Student: The target is a HIT family protein from Marinicauda: MSLHGDYDDENVFAKMISGQIPAVTVHEDEHVLCVMDIFPQSPGHTLVIPKERARNLLELSDEAAQAAITRVKAIAKAVARGLDPDGVTVTQFNGAPAGQSIFHIHFHVIPRYTGQAIGEHGQSGQANTETLKAQAEKIKAAL

The starting minibinder is: GFDALEDMKKKTPEEQRERYDELSDRYQKMMERRAEHGGDDEDDEDGLTFDEMNEFFVYAYYYMPKLEKENQ

Predicted complex (target, then binder):
Amino acid sequence: MSLHGDYDDENVFAKMISGQIPAVTVHEDEHVLCVMDIFPQSPGHTLVIPKERARNLLELSDEAAQAAITRVKAIAKAVARGLDPDGVTVTQFNGAPAGQSIFHIHFHVIPRYTGQAIGEHGQSGQANTETLKAQAEKIKAAL
Amino acid sequence: GFDALEDMKKKTPEEQRERYDELSDRYQKMMERRAEHGGDDEDDEDGLTFDEMNEFFVYAYYYMPKLEKENQ
């Protein structure tokens, strides 16, 4: 049951939060870890990952949810200023039927560019590290 | 649950590359099928399981940046 179930501490986002798995980091505080998506739908696709052990929004505490949404807003503003997209999509999925693939809560902040082909998560292939670092520097500079 | 990071670390470099290539190919094809057919296909026998999806992202974030540095 992908909407309900036990939290699995071996998930990739838990390992990023603990420092076991590297990522191109945009921002980190006591509430969230924000990293570049390695299979971006568009240039600048950023993840906001609450540090609380919650599989989805239904499990996230009110305090963590409040902290998360302010960071999602801050990242969306920084993406808009730093990368000058034509729009920004914010999505979050609860359960596999809704599109969730990793069962630790995360928000997608996805810049959109007029005329760019729209693809699903991961359809564009894996971005190289130097491209992600360059995009992350633009976003960080605009925080 | 399954500790994909520790499992990956137990493999030889050749085994790691082979596993990543397999997962990557299946991921790409699964995502192509979802784009063509409008979402999740519950009978997608060639798609990644939940554990394999997690394993794939462990490889993507951990292994591939290391391989980029080693090749150039």

Tutor: The structures and effects discussed here all come from computational prediction, with no binding measurements behind them.

Student: What does Tyr20Thr/Val58Trp do to the binder?

Tutor: It brings a large predicted loss, and the complex cannot be modelled reliably. In the starting design, Tyr20 in helix 2 hydrogen-bonds to target Gln126, while Val58 in helix 3 rests against target Val12 and Ile21. Threonine may be too short or tryptophan too bulky, but their effects cannot be separated.

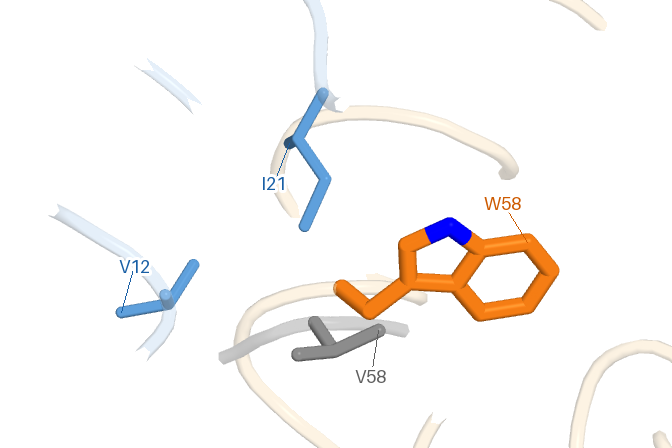
Val58Trp, overlaid on the starting pose near target Val12 and Ile21, with the old side chain gray, the new one orange and target residues blue. Only one of the repeated predictions is pictured each time, with dashes for its possible hydrogen bonds; the discussion ignores those that don't recur across predictions.

Student: And Ala35Arg/Lys69Arg?

Tutor: The prediction is essentially unchanged. Neither position, in helices 2 and 3 respectively, holds a lasting target contact before or after. Binder Glu68 stops touching target Asn128, at no evident cost.

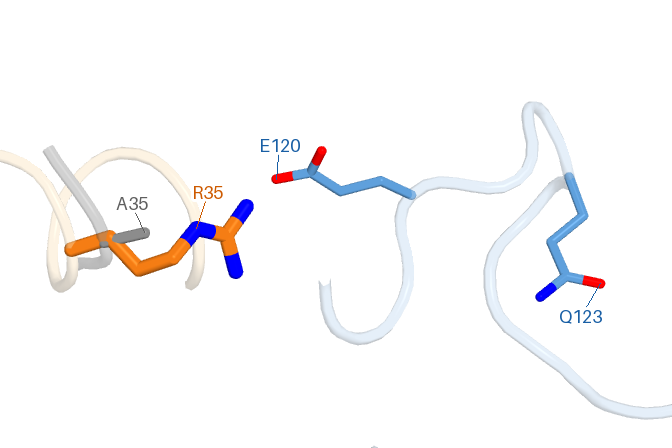
Ala35Arg near target Glu120 and Gln123.

Student: What about Met31Thr, in helix 2?

Tutor: It is level by the score. Methionine leans on target His121 and the shorter threonine does not, so that contact appears dispensable.

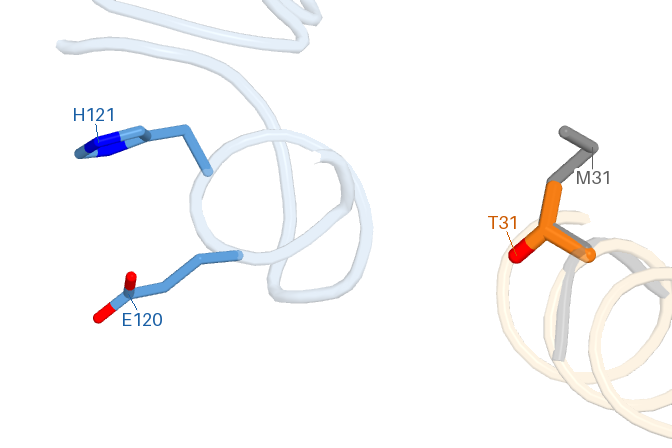
Met31Thr near target Glu120 and His121.

Student: How does Asp3His fare?

Tutor: It is predicted to bind more weakly. Asp3, in the binder's opening loop, sits near the like-charged target Glu10 but forms a salt bridge with target Lys15. Histidine still touches Glu10, but the bridge disappears, as does binder Leu5's contact with Lys15. The attraction probably outweighs the repulsion.

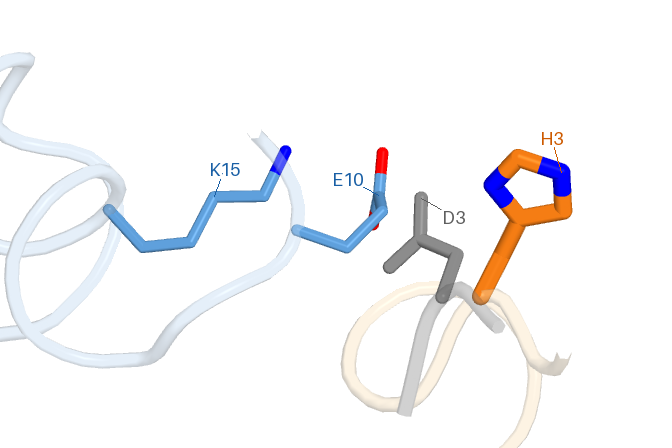
Asp3His with target Glu10 and Lys15.

Student: And Leu5Phe, in helix 1?

Tutor: It comes out behind in the prediction. Both side chains lie against target Lys15, Gln20 and Ile21, so the contacts don't explain it. Perhaps a rigid ring fits less well than leucine.

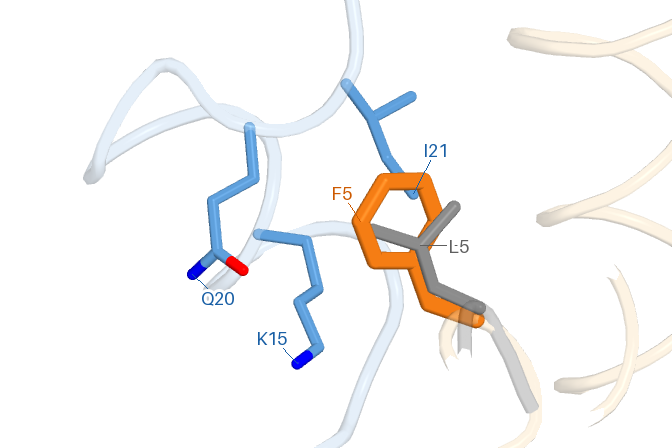
Leu5Phe with target Lys15, Gln20 and Ile21.

Student: What happens with Ala60Thr/Tyr62Phe, both in helix 3?

Tutor: This variant underperforms badly in silico. Thr60 retains alanine's contact with target Phe39 and its backbone hydrogen bond to target Gln126, but loses target Ile38. Phe62 meets target Ile21 and Pro22 just as tyrosine does. Threonine's branching may suit this spot poorly, though the missing hydroxyl at 62 could also matter.

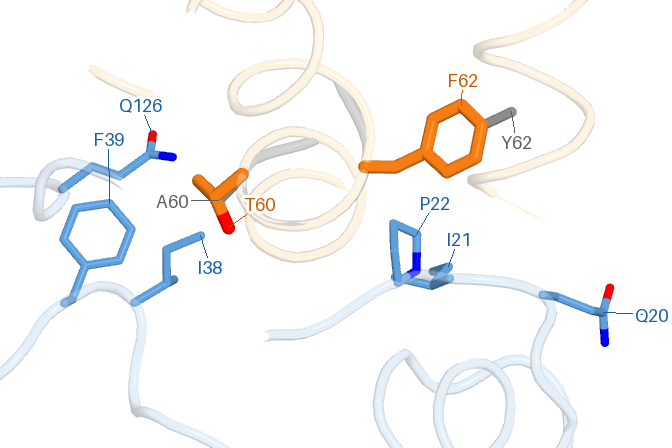
Ala60Thr/Tyr62Phe with target Ile21, Pro22, Ile38, Phe39 and Gln126.

Student: And Gly1Ser/Tyr62Ala?

Tutor: That is predicted to bind more tightly and becomes the current lead. At the binder's N-terminus, glycine only grazes target Asp8 and Glu10, whereas serine hydrogen-bonds to Asp8. Ala62 gives up target Pro22 but keeps target Ile21. Either edit could be responsible, but the ring at 62 does not seem essential.

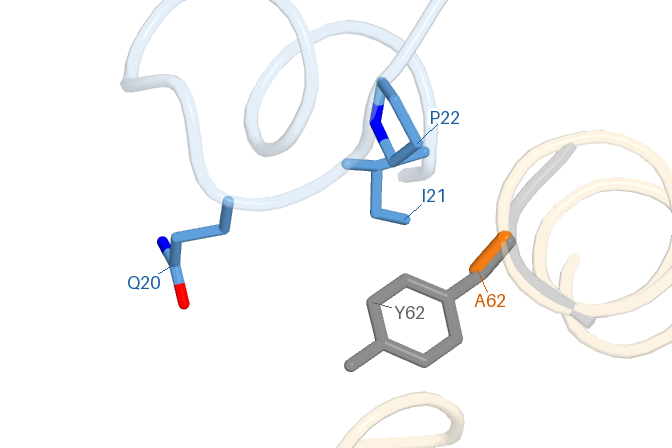
Tyr62Ala with target Gln20, Ile21 and Pro22.

Student: What does Asp3Tyr/Phe50Tyr do to the current lead?

Tutor: It is inferior by the score. In helix 3, Tyr50 preserves phenylalanine's contacts with target Met1, Ala96 and Phe103, and adds a hydrogen bond to the Met1 backbone. Tyr3 still touches target Glu10, but the salt bridge to target Lys15 goes, along with binder Leu5's contact there. The echo of Asp3His makes position 3 the likelier cause.

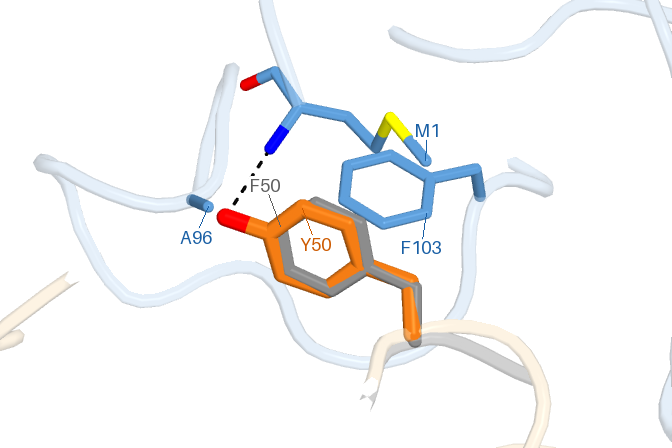
Phe50Tyr with target Met1, Ala96 and Phe103.

Student: How about Leu67Phe?

Tutor: The prediction hardly moves. Neither side chain at this helix 3 position engages the target consistently.

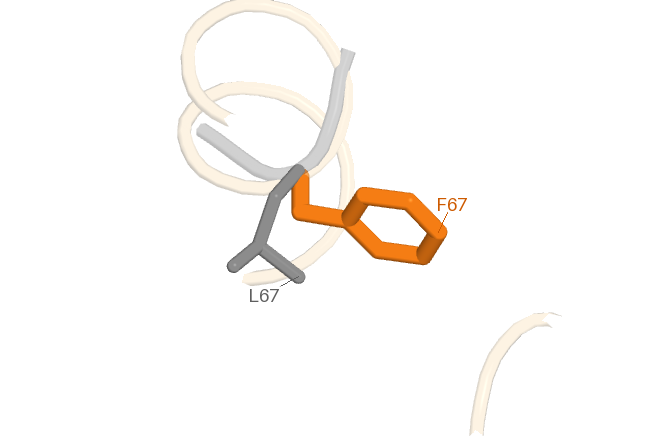
Leu67Phe, with no target residue close enough to draw.

Student: And Glu32Ala/Gly39Ile?

Tutor: It ties with the current lead in silico. Position 32, in helix 2, has no stable target contact either way. In the following loop, Ile39 reaches target Pro97, which glycine does not, while binder Tyr61 loses a hydrogen bond to the backbone of target Met36. These changes may offset each other, or both be minor.

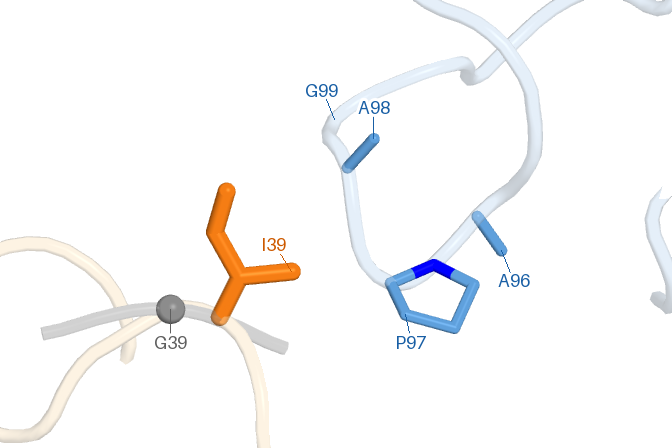
Gly39Ile near target Ala96, Pro97, Ala98 and Gly99.

Student: What comes of Glu6Ala?

Tutor: There is no real predicted change. This helix 1 position has no persistent target partner before or after, and binder Phe50 merely shifts from target Met1 to Ser2.

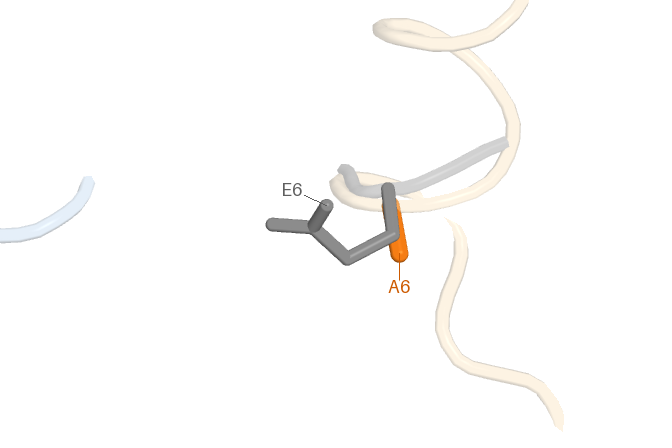
Glu6Ala, with no target residue close enough to draw.

Student: And Glu42Pro/Leu67Phe?

Tutor: The pair is neutral by the score. Neither position settles against the target, and the loop between helices 2 and 3 seems to tolerate proline's rigidity at 42.

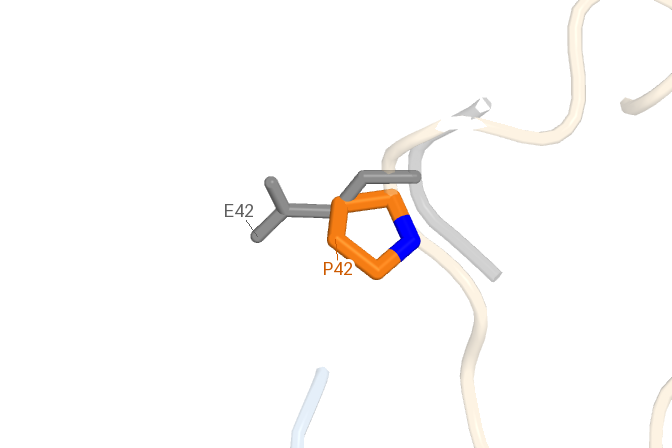
Glu42Pro, with no target residue close enough to draw.

Student: What about Arg34Glu/Gly39Ile?

Tutor: It comes out even in the prediction. Arg34, in helix 2, only brushes target Ser101, and glutamate finds no regular partner. Ile39 again meets target Pro97, and binder Tyr61 again loses its bond to target Met36.

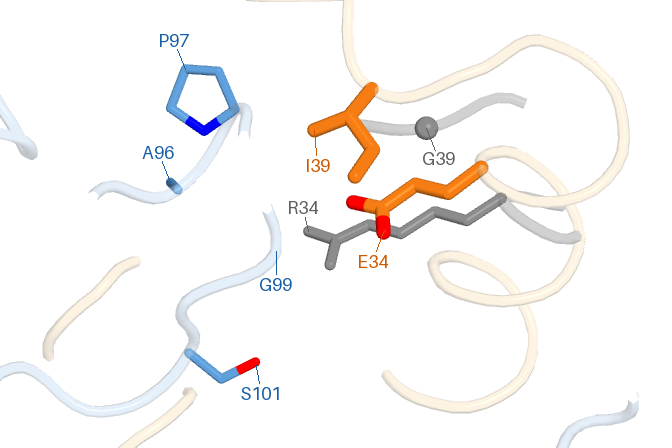
Arg34Glu/Gly39Ile near target Ala96, Pro97, Gly99 and Ser101.

Student: And Ser1His/Ala60Val?

Tutor: That gives a predicted loss. His1 touches target Asp8 without serine's hydrogen bond. Val60 contacts target Ile38 and Gln126, but loses target Phe39 and the backbone hydrogen bond to Gln126. Binder Tyr61's bond to target Met36 also goes. Both variants with a branched residue at 60 fall behind, suggesting limited room, although each includes another edit.

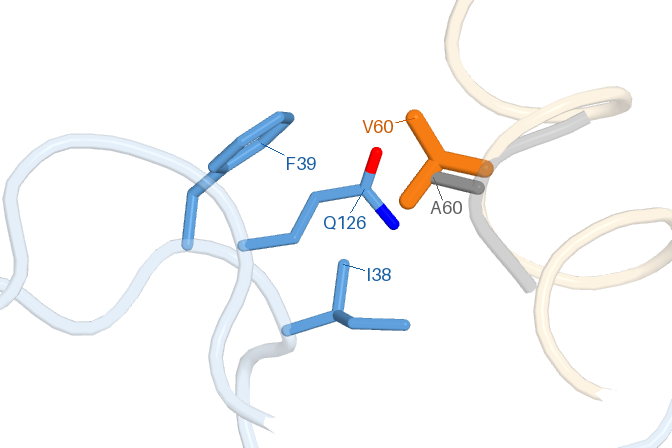
Ala60Val with target Ile38, Phe39 and Gln126.

Student: How does Asn54Gln/Val58Ala do, in helix 3?

Tutor: It is predicted to bind far more weakly. Asn54 hydrogen-bonds to the backbone of target Glu10 and Val12 and rests on target Asn11; the longer glutamine bonds to the backbone of target Ser101 instead. Ala58 scarcely reaches target Val12 and Ile21, which valine covers. Binder Phe50 also loses target Ala96, and binder Tyr61 its bonds to the backbone of target Met36 and Ile38. Together, the edits seem to unsettle the whole helix's fit.

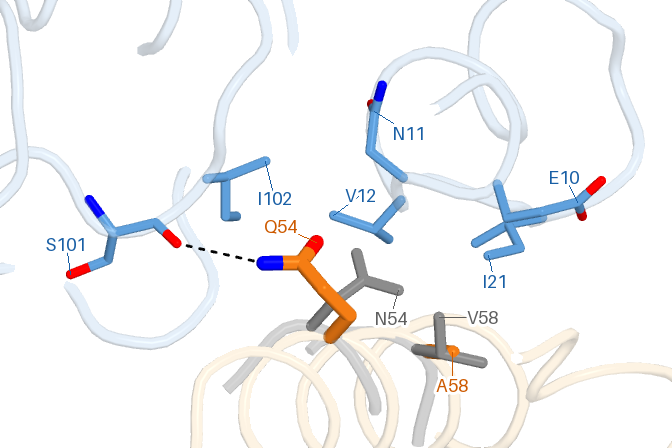
Asn54Gln/Val58Ala with target Glu10, Asn11, Val12, Ile21 and Ser101.

Student: And Asp40Tyr?

Tutor: It outperforms the current lead in silico and takes its place. From the loop between helices 2 and 3, aspartate only skims target Ala96, whereas tyrosine lies against both Ala96 and Pro97. A ring plausibly suits that nonpolar patch better than a charge does. Binder Phe50 shifts from target Met1 to Ser2, and binder Tyr61 releases target Met36, so that hydrogen bond looks optional.

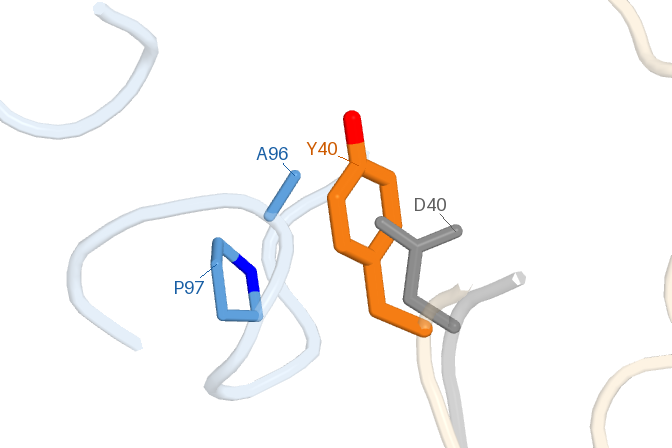
Asp40Tyr with target Ala96 and Pro97.

Student: What does Phe57Tyr do?

Tutor: Predicted binding stays about the same, so the current lead stands. Either ring in this helix 3 position nestles against target Val12, Phe39 and Ile102. The hydroxyl seems tolerated, and binder Tyr61 regains its bond to target Met36 without evident benefit.

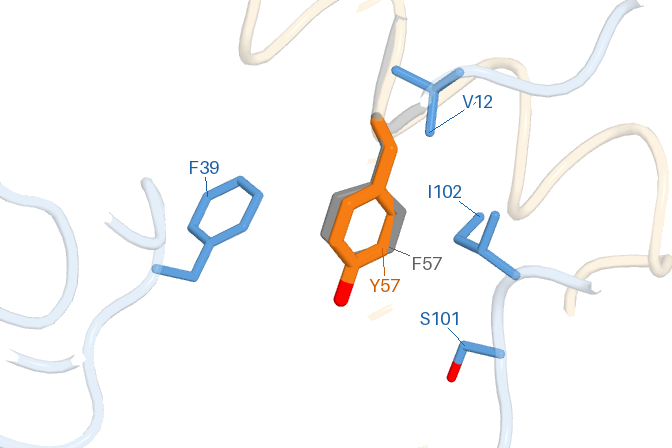
Phe57Tyr with target Val12, Phe39, Ser101 and Ile102.

Student: And Tyr40Asp/Glu45Pro?

Tutor: This variant underperforms in silico. Restoring aspartate removes the contacts with target Ala96 and Pro97, while loop position 45 has no lasting partner either way. Binder Tyr61's bond to target Met36 returns. Since Asp40Tyr alone is a predicted gain, its reversal probably explains the drop, though proline may contribute.

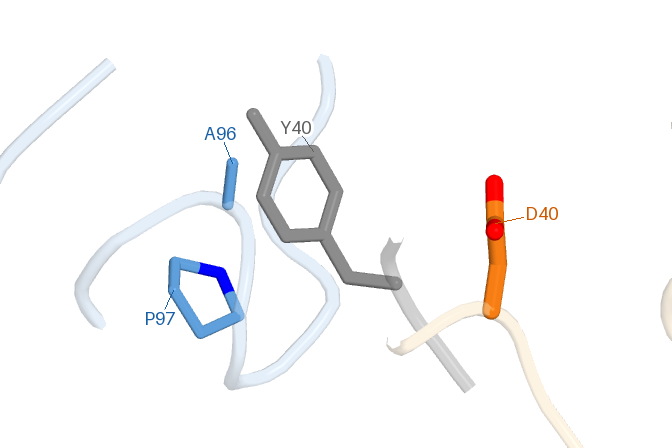
Tyr40Asp with target Ala96 and Pro97.

Student: What about Glu68Asn?

Tutor: It is on a par by the score. Near the end of helix 3, glutamate hydrogen-bonds to target Thr129, while the shorter asparagine makes no stable contact. That bond appears to add little. Binder Phe50 also moves from target Ser2 back to Met1.

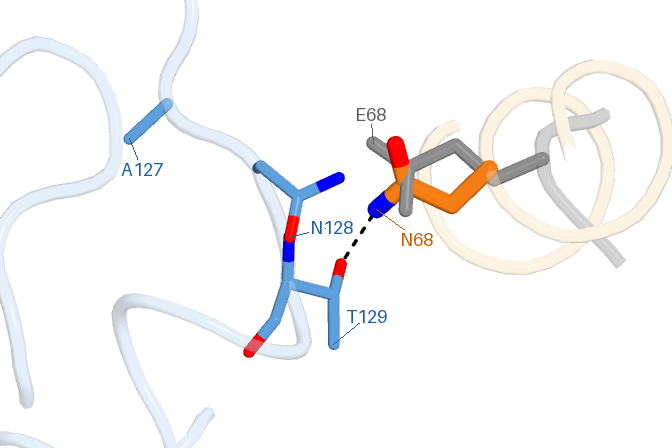
Glu68Asn near target Ala127, Asn128 and Thr129.

Student: Which design is best overall?

Tutor: The one carrying Gly1Ser/Asp40Tyr/Tyr62Ala. It is predicted to bind more tightly than the start, with a confidently modelled interface: SFDALEDMKKKTPEEQRERYDELSDRYQKMMERRAEHGGYDEDDEDGLTFDEMNEFFVYAYAYMPKLEKENQ

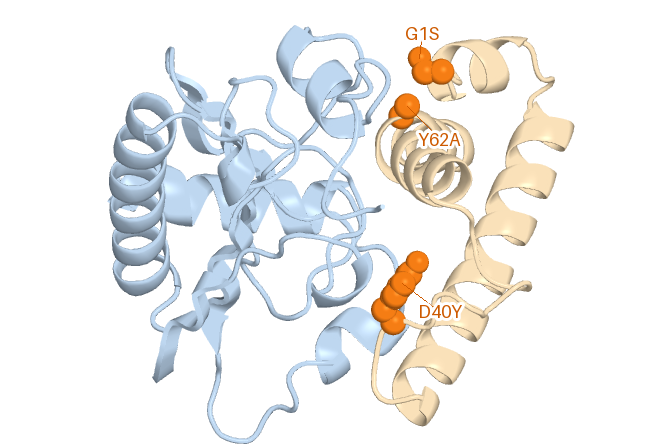
The final complex, with the target pale blue, the binder pale orange and side chains that differ from the start as orange spheres.

Student: So what does this target want from a binder?

Tutor: The predictions favor a largely nonpolar face on helix 3. Binder Phe50, Phe56, Phe57 and Tyr61 set rings against target Phe103, Phe39, Ile102 and Ile38, although none is tested with a non-aromatic replacement. Among them, the favored residues are asparagine at 54 for bonding to the target backbone, a medium-sized valine at 58 and a small alanine at 60. The evidence for those comes from paired edits, as it does for serine at 1 and alanine at 62.

Single edits support tyrosine at 40 against target Ala96 and Pro97, aspartate at 3 for target Lys15, and leucine at 5. Binder positions 6, 31, 67 and 68 look tolerant. The predictions argue against removing the charge at 3, placing a ring at 5 or returning aspartate to 40, and, more tentatively, against shortening Tyr20, lengthening Asn54, resizing Val58 or adding a branched side chain at 60.